# Substitutions in a minibinder against a CheX-like protein

The target is a chemotaxis phosphatase CheX-like domain-containing protein from Lentisphaerota.

Target sequence: MKIEYVNPFVEATVHTFKSMCGVEPVRDGKLELKEAGFIGAYDLLGVLGLSGGVRGAILMTMDLEVGKKVVGAFLMEAIPEANADLMDGYGEILNIIAGAAAAKLEGMRINLALPTVVLGKNQQMHAKIGNPWVIIPMKFPEWGKFNIEISMEEA

Starting binder: MTQTVRLFLVPVDDPDEAVFRLRIDITDDDGNRLTIDLDDPVPAENAEGFVVRHDGVEITAPQAEIEN

Folding the sequences together gives this model.
């Protein structure tokens, strides 16, 4: 995956959280290139497939308490416990990020799938993905860490 | 374009317990595939410890594919 594909996703992530949630996330360390393997431990996983002129996916992962805060801001209502609105809002945020990134890469003719969201109830997920990925560590300075993870190649 | 989301309970090789891994498999009409294996084995009755939603619809493992 070319490094030039990463920056549009970072920019889309920052812009989306600023405009839709009123919070500005920042990078939280170096980019990580991972071979197939564990993604880490987290409570929420969002997955959105990329197709058309490319093949791949974008993932977003975070702990439940971080998710409640950011999705609560997105929906403009507190989310005291995990529910369908949390998960659907999480997926919609990921869809908006992916759309904004695709717009910055318009020459690649990226088609977006619909988002899939997984919540581990009272347990964390340790996911293993079969493809190499770029991991972008991020954080909301007052709420906590999250990751954006990308695998994308020209089709 | 249709994207299919499938959930599987993948049996662990030790048959002394009915213990499974949850696998999420996402495929599209162009043959692209993304597989996510959750490493922590769970008893089949604890598969409800995960909630999966796709496009506003809840999917409970082991469950049906959804057309995008």
């Amino acid at each position: 995956m070319k490094i030039e594909y990463v920056n549009p996703f970072v920019e889309a992530t920052v812009h989306t959280f600023k405009s839709m949630c009123g919070v500005e996330p920042v990078r939280d360390g170096k980019l990580e290139l991972k071979e197939a393997g564990f993604i880490g431990a987290y409570d929420l996983l969002g997955v959105l497939g990329l197709s058309g002129g490319v093949r791949g996916a974008i993932l977003m992962t975070m702990d439940l308490e971080v998710g409640k805060k950011v999705v609560g801001a997105f929906l403009m209502e507190a989310i005291p416990e995990a529910n369908a609105d949390l998960m659907d809002g999480y997926g919609e945020i990921l869809n908006i990020i992916a759309g904004a990134a695709a717009a910055k890469l318009e020459g690649m003719r990226i088609n977006l799938a619909l988002p899939t969201v997984v919540l581990g109830k009272n347990q964390q997920m340790h996911a293993k993905i079969g493809n190499p990925w770029v991991i972008i560590p991020m954080k909301f300075p007052e709420w906590g860490k999250f990751n954006i993870e990308i695998s994308m190649e020209e089709a | 374009m249709t994207q299919t989301v499938r959930l599987f309970l993948v049996p662990v090789d030790d048959p002394d317990e009915a213990v499974f891994r949850l696998r999420i498999d996402i495929t599209d009409d162009d043959g692209n595939r993304l597989t996510i294996d959750l490493d922590d084995p769970v008893p089949a009755e604890n598969a409800e410890g995960f909630v999966v939603r796709h496009d506003g619809v809840e999917i409970t493992a082991p469950q049906a594919e959804i057309e995008n």

All structures and binding effects described here are computed, not measured.

## The binder's third and fourth strands

What happens to binding when the binder carries L34S, D39G, E48L and F50W? It probably deteriorates, and no reliable complex emerges. In the parent, Leu34 packs against target Trp133, Asp39 pairs backbones with target His126, and loop residue Phe50 rests on target Gly120, Gln123 and Met125. Any of these could suffer.

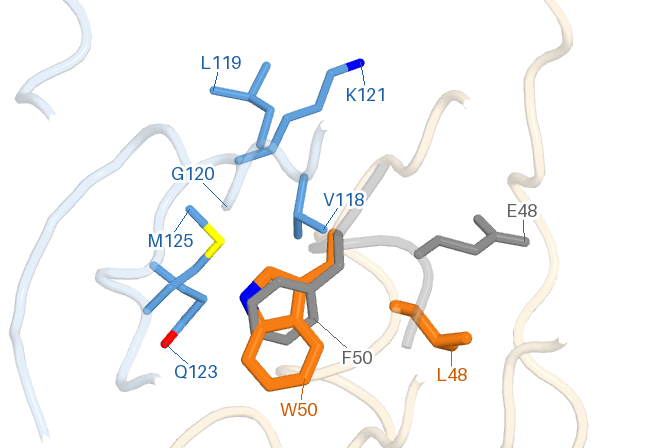
F50W and E48L near target Gly120, Lys121 and Met125, with old side chains gray, new ones orange and target residues blue. These views use one predicted model apiece and draw its polar contacts as dashes; the text follows the consensus of the predictions, so the two can differ.

Is binding gained or reduced with D40M, N46D, R53E and H54N? Reduced, the prediction says, with placement uncertain. Arg53, on the binder's fourth strand, forms a salt bridge with target Asp88. Glutamate would bring like charges together, a plausible but unisolated cause.

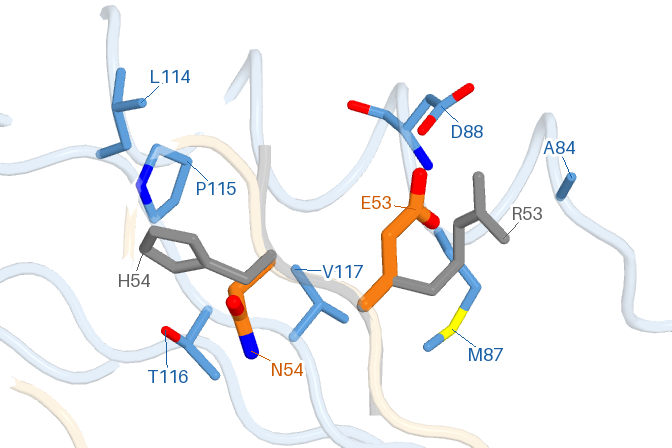
R53E and H54N near target Asp88, Leu114 and Thr116.

Does the I36Q variant enhance binding? No, it reduces predicted binding and leaves the pose unresolved. Third-strand Ile36 packs against target Val47 and Ile129, a nonpolar patch that probably offers glutamine's amide no hydrogen-bond partner.

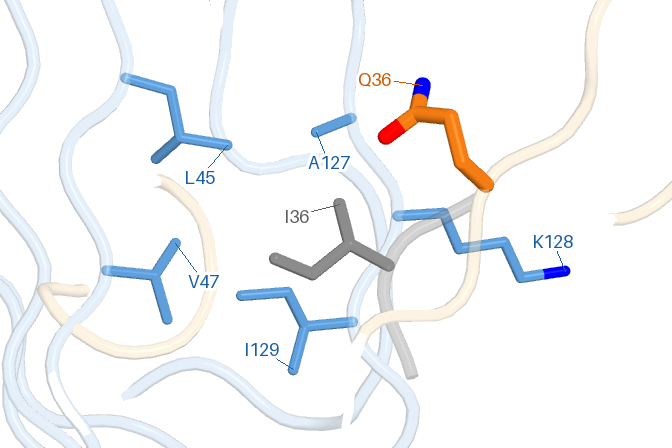
I36Q overlaid on the parent's pose, near target Val47 and Ile129.

How does D39E look for binding? Unremarkable, with predicted binding about unchanged. Asp39 touches target Phe38 and pairs backbones with His126. The longer glutamate hydrogen-bonds to His126 and pairs with Gln124 instead, while binder Asp40 loses its hydrogen bond to His126. The changes seem to cancel, and the parent stays.

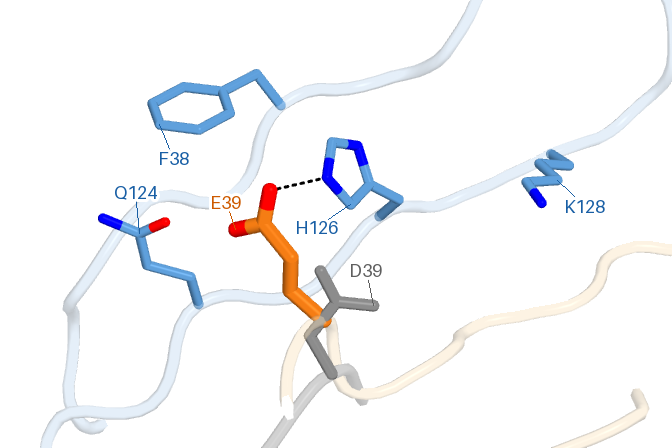
D39E near target Phe38, Gln124 and His126.

Good or bad for binding: D28N, V51I, V52I and D55Y? Probably bad, with no dependable pose. On the fourth strand, Val51 contacts target Met87 and Lys121, and Val52 contacts target Val118. Isoleucines might crowd this seam, as might tyrosine where Asp55 meets target Leu114.

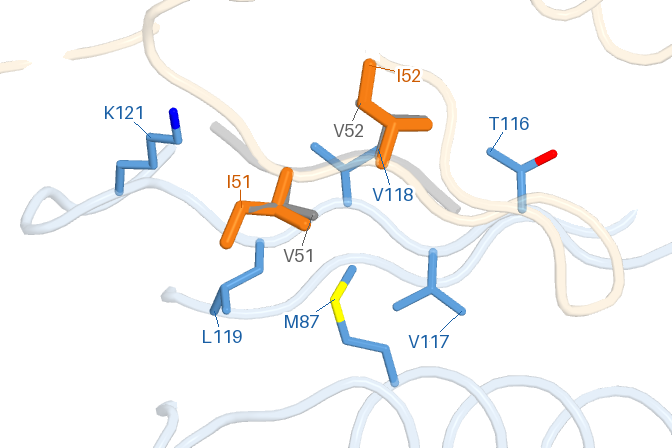
V51I and V52I near target Met87, Val118 and Lys121.

What happens to binding with D40N? It probably improves, and this variant becomes the parent. Third-strand Asp40 hydrogen-bonds to target His126, whereas Asn40 bonds to the backbone of target Gln124. An amide can donate hydrogen bonds as a carboxylate cannot, which may suit this exposed strand edge.

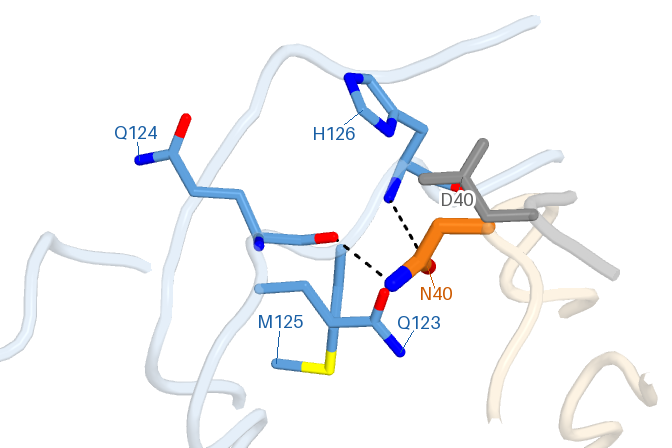
D40N near target Gln124 and His126.

Is binding gained or reduced with L34T, L38Q, F50I and V51D? Greatly reduced in the model, which cannot place the binder reliably. Leu38 covers target Met125 and Ala127, and Val51 lies against target Met87. Polar replacements probably suit these greasy surfaces poorly, though neither is tested alone.

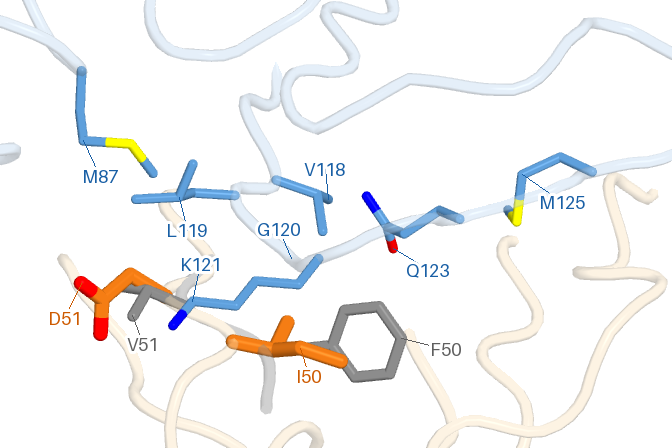
V51D and F50I near target Met87, Gly120 and Met125.

## The binder's tail and the sheet contacts

Does the E67L variant enhance binding? Yes, it enhances predicted binding and is carried forward. Neither residue at this tail position holds a steady target contact. Elsewhere, binder Ile26 gains packing on target Thr116, Leu34 on Val47, and Asp39 on His126, but the contacts do not explain how the tail brings this about.

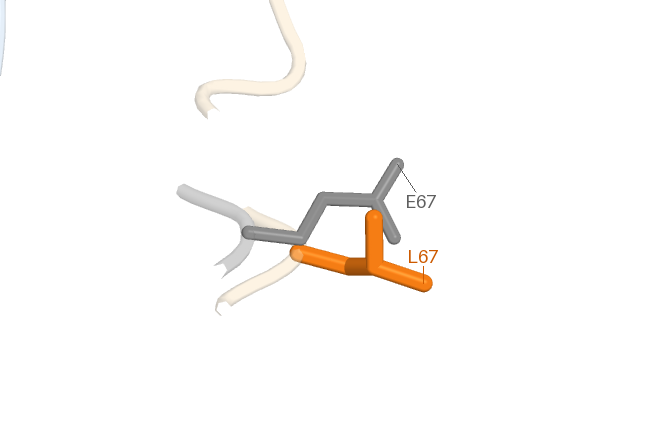
E67L, with the old binder overlaid on the new pose and no target residue close enough to draw.

How does the combination Q3H, L34A, V42N and R53L look? Very poor: predicted binding falls sharply and the pose is uncertain. Leucine cannot keep Arg53's salt bridge to target Asp88, and alanine shortens Leu34's reach toward target Val47. First-strand Gln3's hydrogen bond to the target's Leu114 backbone is also at risk.

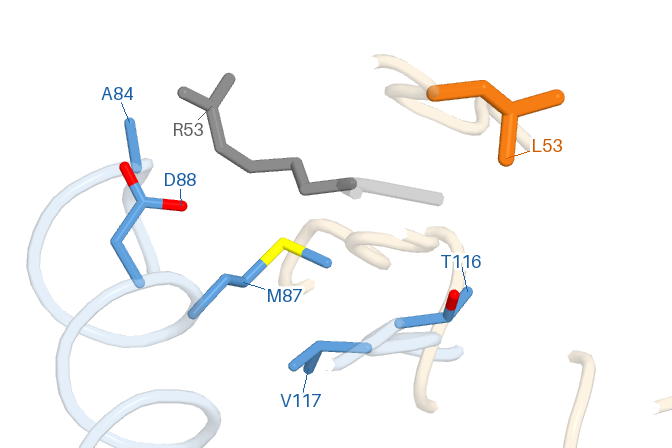
R53L overlaid on the parent's pose, near target Met87 and Asp88.

Good or bad for binding: I24S, V42A, R53E and H54N? Very bad, by prediction, with no settled complex. The charge facing target Asp88 is again reversed, and His54's hydrogen bonds to target Pro115 and Thr116 may suffer. Serine also removes second-strand bulk that covers target Val118, so the cause is ambiguous.

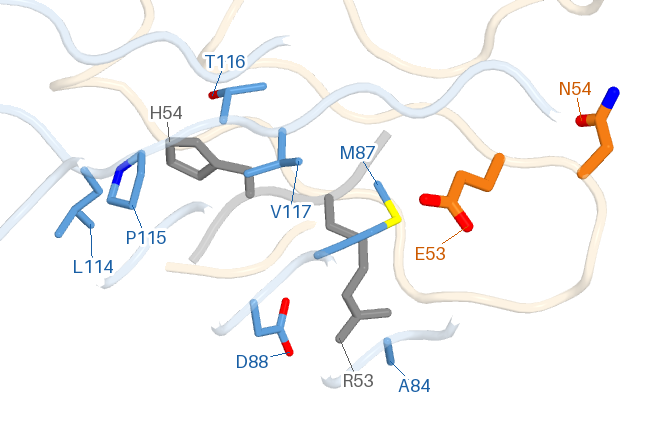
H54N and R53E overlaid on the parent's pose, near target Asp88, Pro115 and Thr116.

What happens to binding with R53G? It probably deteriorates severely, and no trustworthy pose remains. Arg53 lies against target Ala84 and Met87, pairs its charge with Asp88 and bonds backbone to backbone with Val117. Glycine removes the side chain and may loosen the strand. This isolated loss suggests why the glutamate and leucine variants also fare poorly.

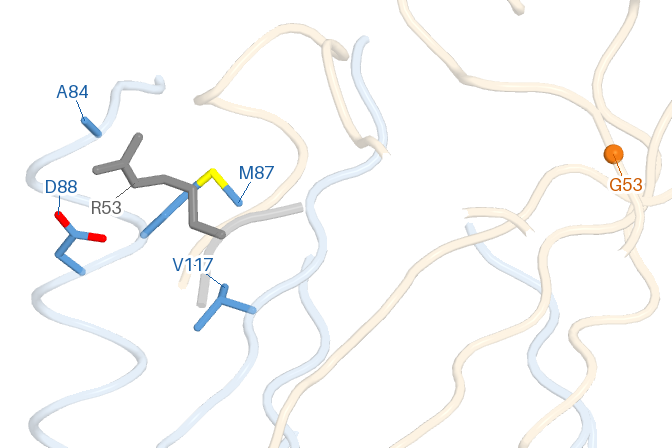
R53G overlaid on the parent's pose, near target Ala84, Met87 and Asp88.

Is binding gained or reduced with I36Q, D37N, N40S and V51I? Sharply reduced in the prediction, with the docking unresolved. I36Q, already unfavorable alone, puts an amide where isoleucine now touches target Leu45, Val47 and Ile129. Serine may also forfeit Asn40's bond to target Gln124.

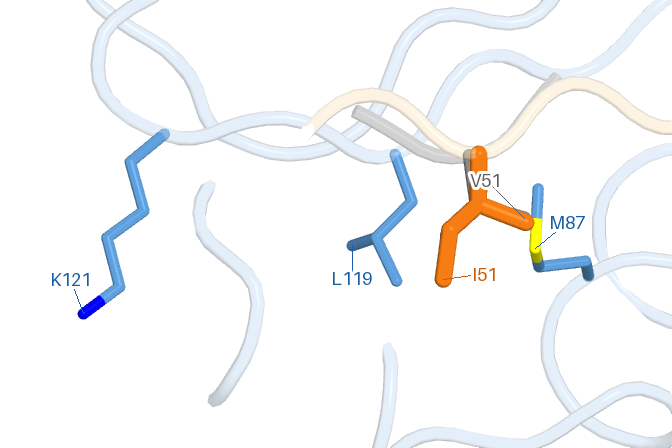
V51I near target Met87, Leu119 and Lys121.

Does the variant with I26T, P41T, V51R and P62D enhance binding? Yes, it greatly enhances predicted binding and becomes the parent, in a shifted pose. Third-strand Thr41 pairs backbones with target Gln124, where proline made no steady contact; gaining a backbone NH may extend the sheet. Arg51 keeps valine's packing on target Met87 and backbone bond to Leu119, trading packing on Lys121 for Leu119. Thr26 leaves target Thr116, which binder Leu22 now contacts, and Asp62 has no steady partner. No single substitution can be credited.

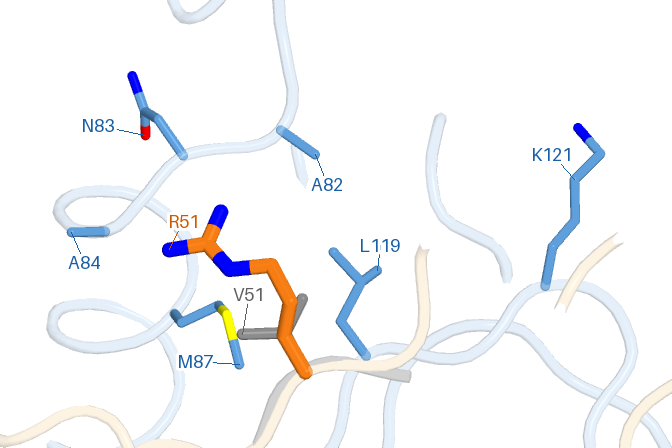
V51R near target Met87, Leu119 and Lys121.

## The binder's second strand and its neighbors

How does the set I24L, L34M, D37Y and F50G look? Very poor, with a steep predicted loss and no reliable placement. In the shifted parent, Ile24 meets target Thr116, Leu34 meets Gly49, and Asp37 pairs backbones with Lys128. Glycine strips away Phe50's cover of target Val118 and Gly120 and may loosen its loop, one of several possible causes.

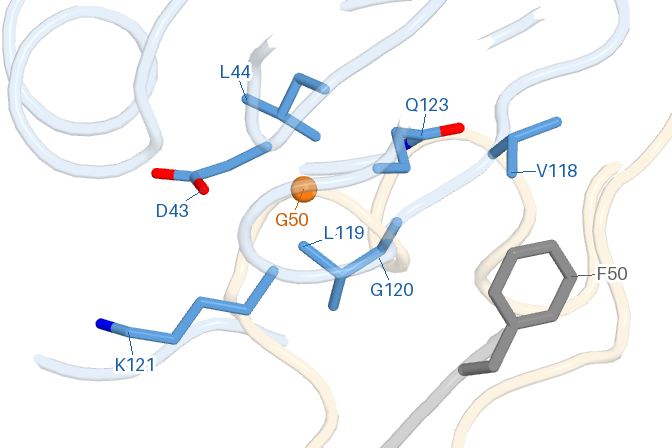
F50G overlaid on the parent's pose, near target Val118 and Gly120.

Good or bad for binding: L34P? Very bad in the model. Leu34 packs on target Gly49, while proline holds no steady contact. Lacking a backbone NH, it probably distorts the third strand. Contacts rearrange widely, and binder Met1 and Gln3 both release target Leu114.

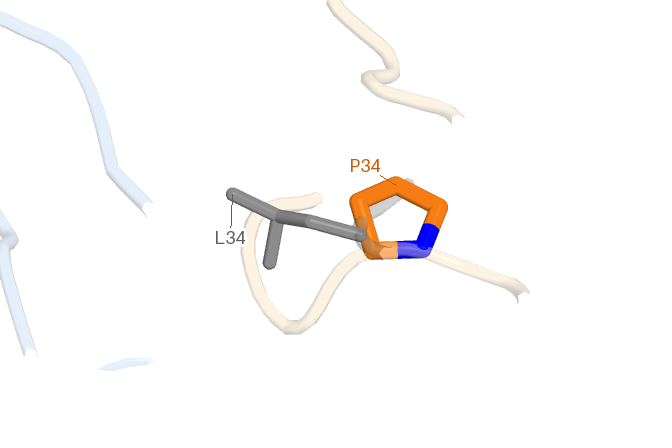
L34P, with the old binder overlaid on the new pose and no target residue close enough to draw.

What happens to binding with D28G? It probably deteriorates a great deal. Second-strand Asp28 only grazes target Ser51 in the starting design, but now hydrogen-bonds to Ser51, Asn111 and the Gly52 backbone. Glycine keeps none of this, and binder Asp30 also loses target Asn111. The carboxylate appears to anchor this polar corner.

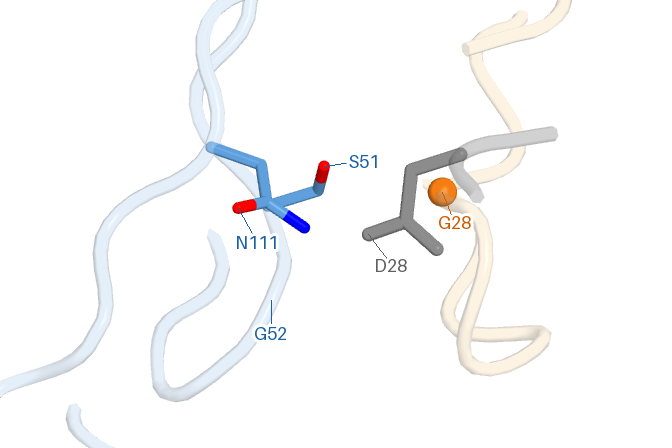
D28G near target Ser51, Gly52 and Asn111.

Is binding gained or reduced with M1V, I24L, D30S and R33Y? Heavily reduced, the model suggests. Val1 loses methionine's packing on target Ala113 and Leu114, Leu24 moves from target Thr116 to Val47, and Tyr33 finds no steady partner. Ser30 drops the hydrogen bond to target Asn111, and Asp28 lets go of Ser51 and Asn111. Disruption of that corner may again contribute.

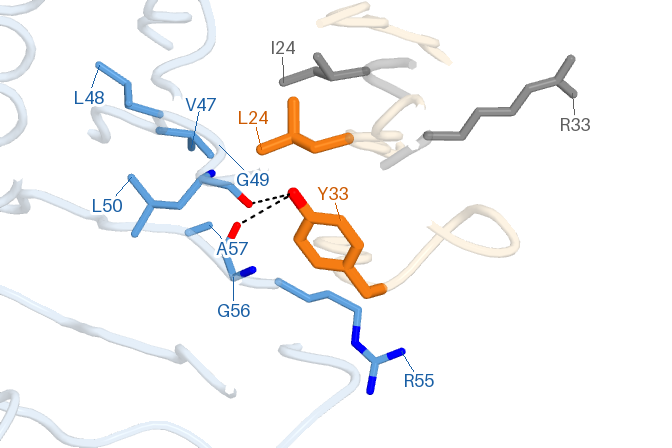
I24L and R33Y near target Val47, Gly49 and Arg55.

Does the F50V variant enhance binding? No, predicted binding is essentially unaltered, so the parent stays. Phe50 packs on target Val118 and Gly120, which valine only brushes. Binder Ile36 trades target Ile129 for Ala57, and Leu34 gains target Arg55. Such adjustments may compensate, making the ring dispensable.

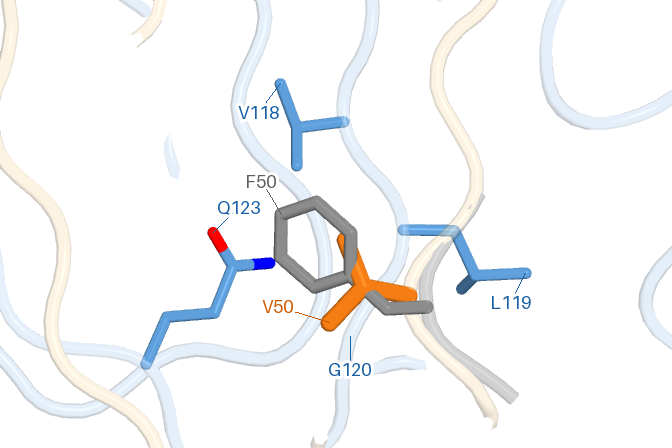
F50V near target Val118, Leu119 and Gly120.

## The whole interface

The best design carries I26T, D40N, P41T, V51R, P62D and E67L. It is predicted to bind far better than the start, with a confidently modelled interface.

Final binder: MTQTVRLFLVPVDDPDEAVFRLRIDTTDDDGNRLTIDLDNTVPAENAEGFRVRHDGVEITADQAEILN

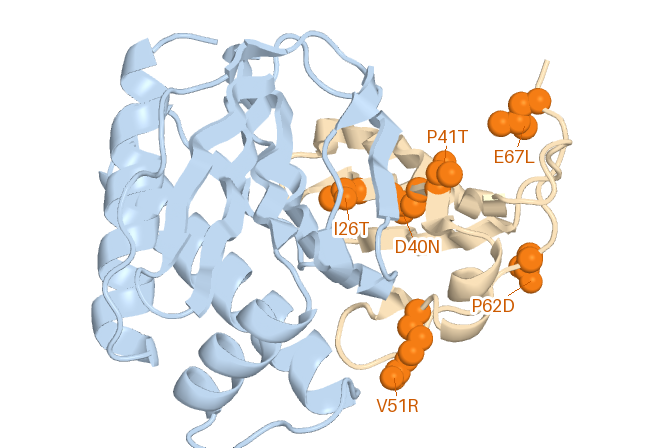
The final complex, with the target pale blue, the binder pale orange and side chains that differ from the start as orange spheres.

The predictions favor a binder that pairs backbones with the target along both edges: binder positions 37, 39 and 41 with target Lys128, His126 and Gln124, and positions 51 and 53 with Leu119 and Val117. Between them, they favor nonpolar Ile36 and Leu38 over target Val47, Met125 and Ile129.

The best-supported polar anchors are binder Arg53, facing target Asp88, and binder Asp28, facing Ser51 and Asn111. Binder Asp30 and His54 add hydrogen bonds, though neither is tested alone. Asparagine is preferred to aspartate at position 40, while glutamate at 39 and valine at 50 are tolerated.

The predictions argue against glutamine at 36, proline at 34 and glycine at either anchor. Less directly, they also disfavor an acidic side chain facing target Asp88.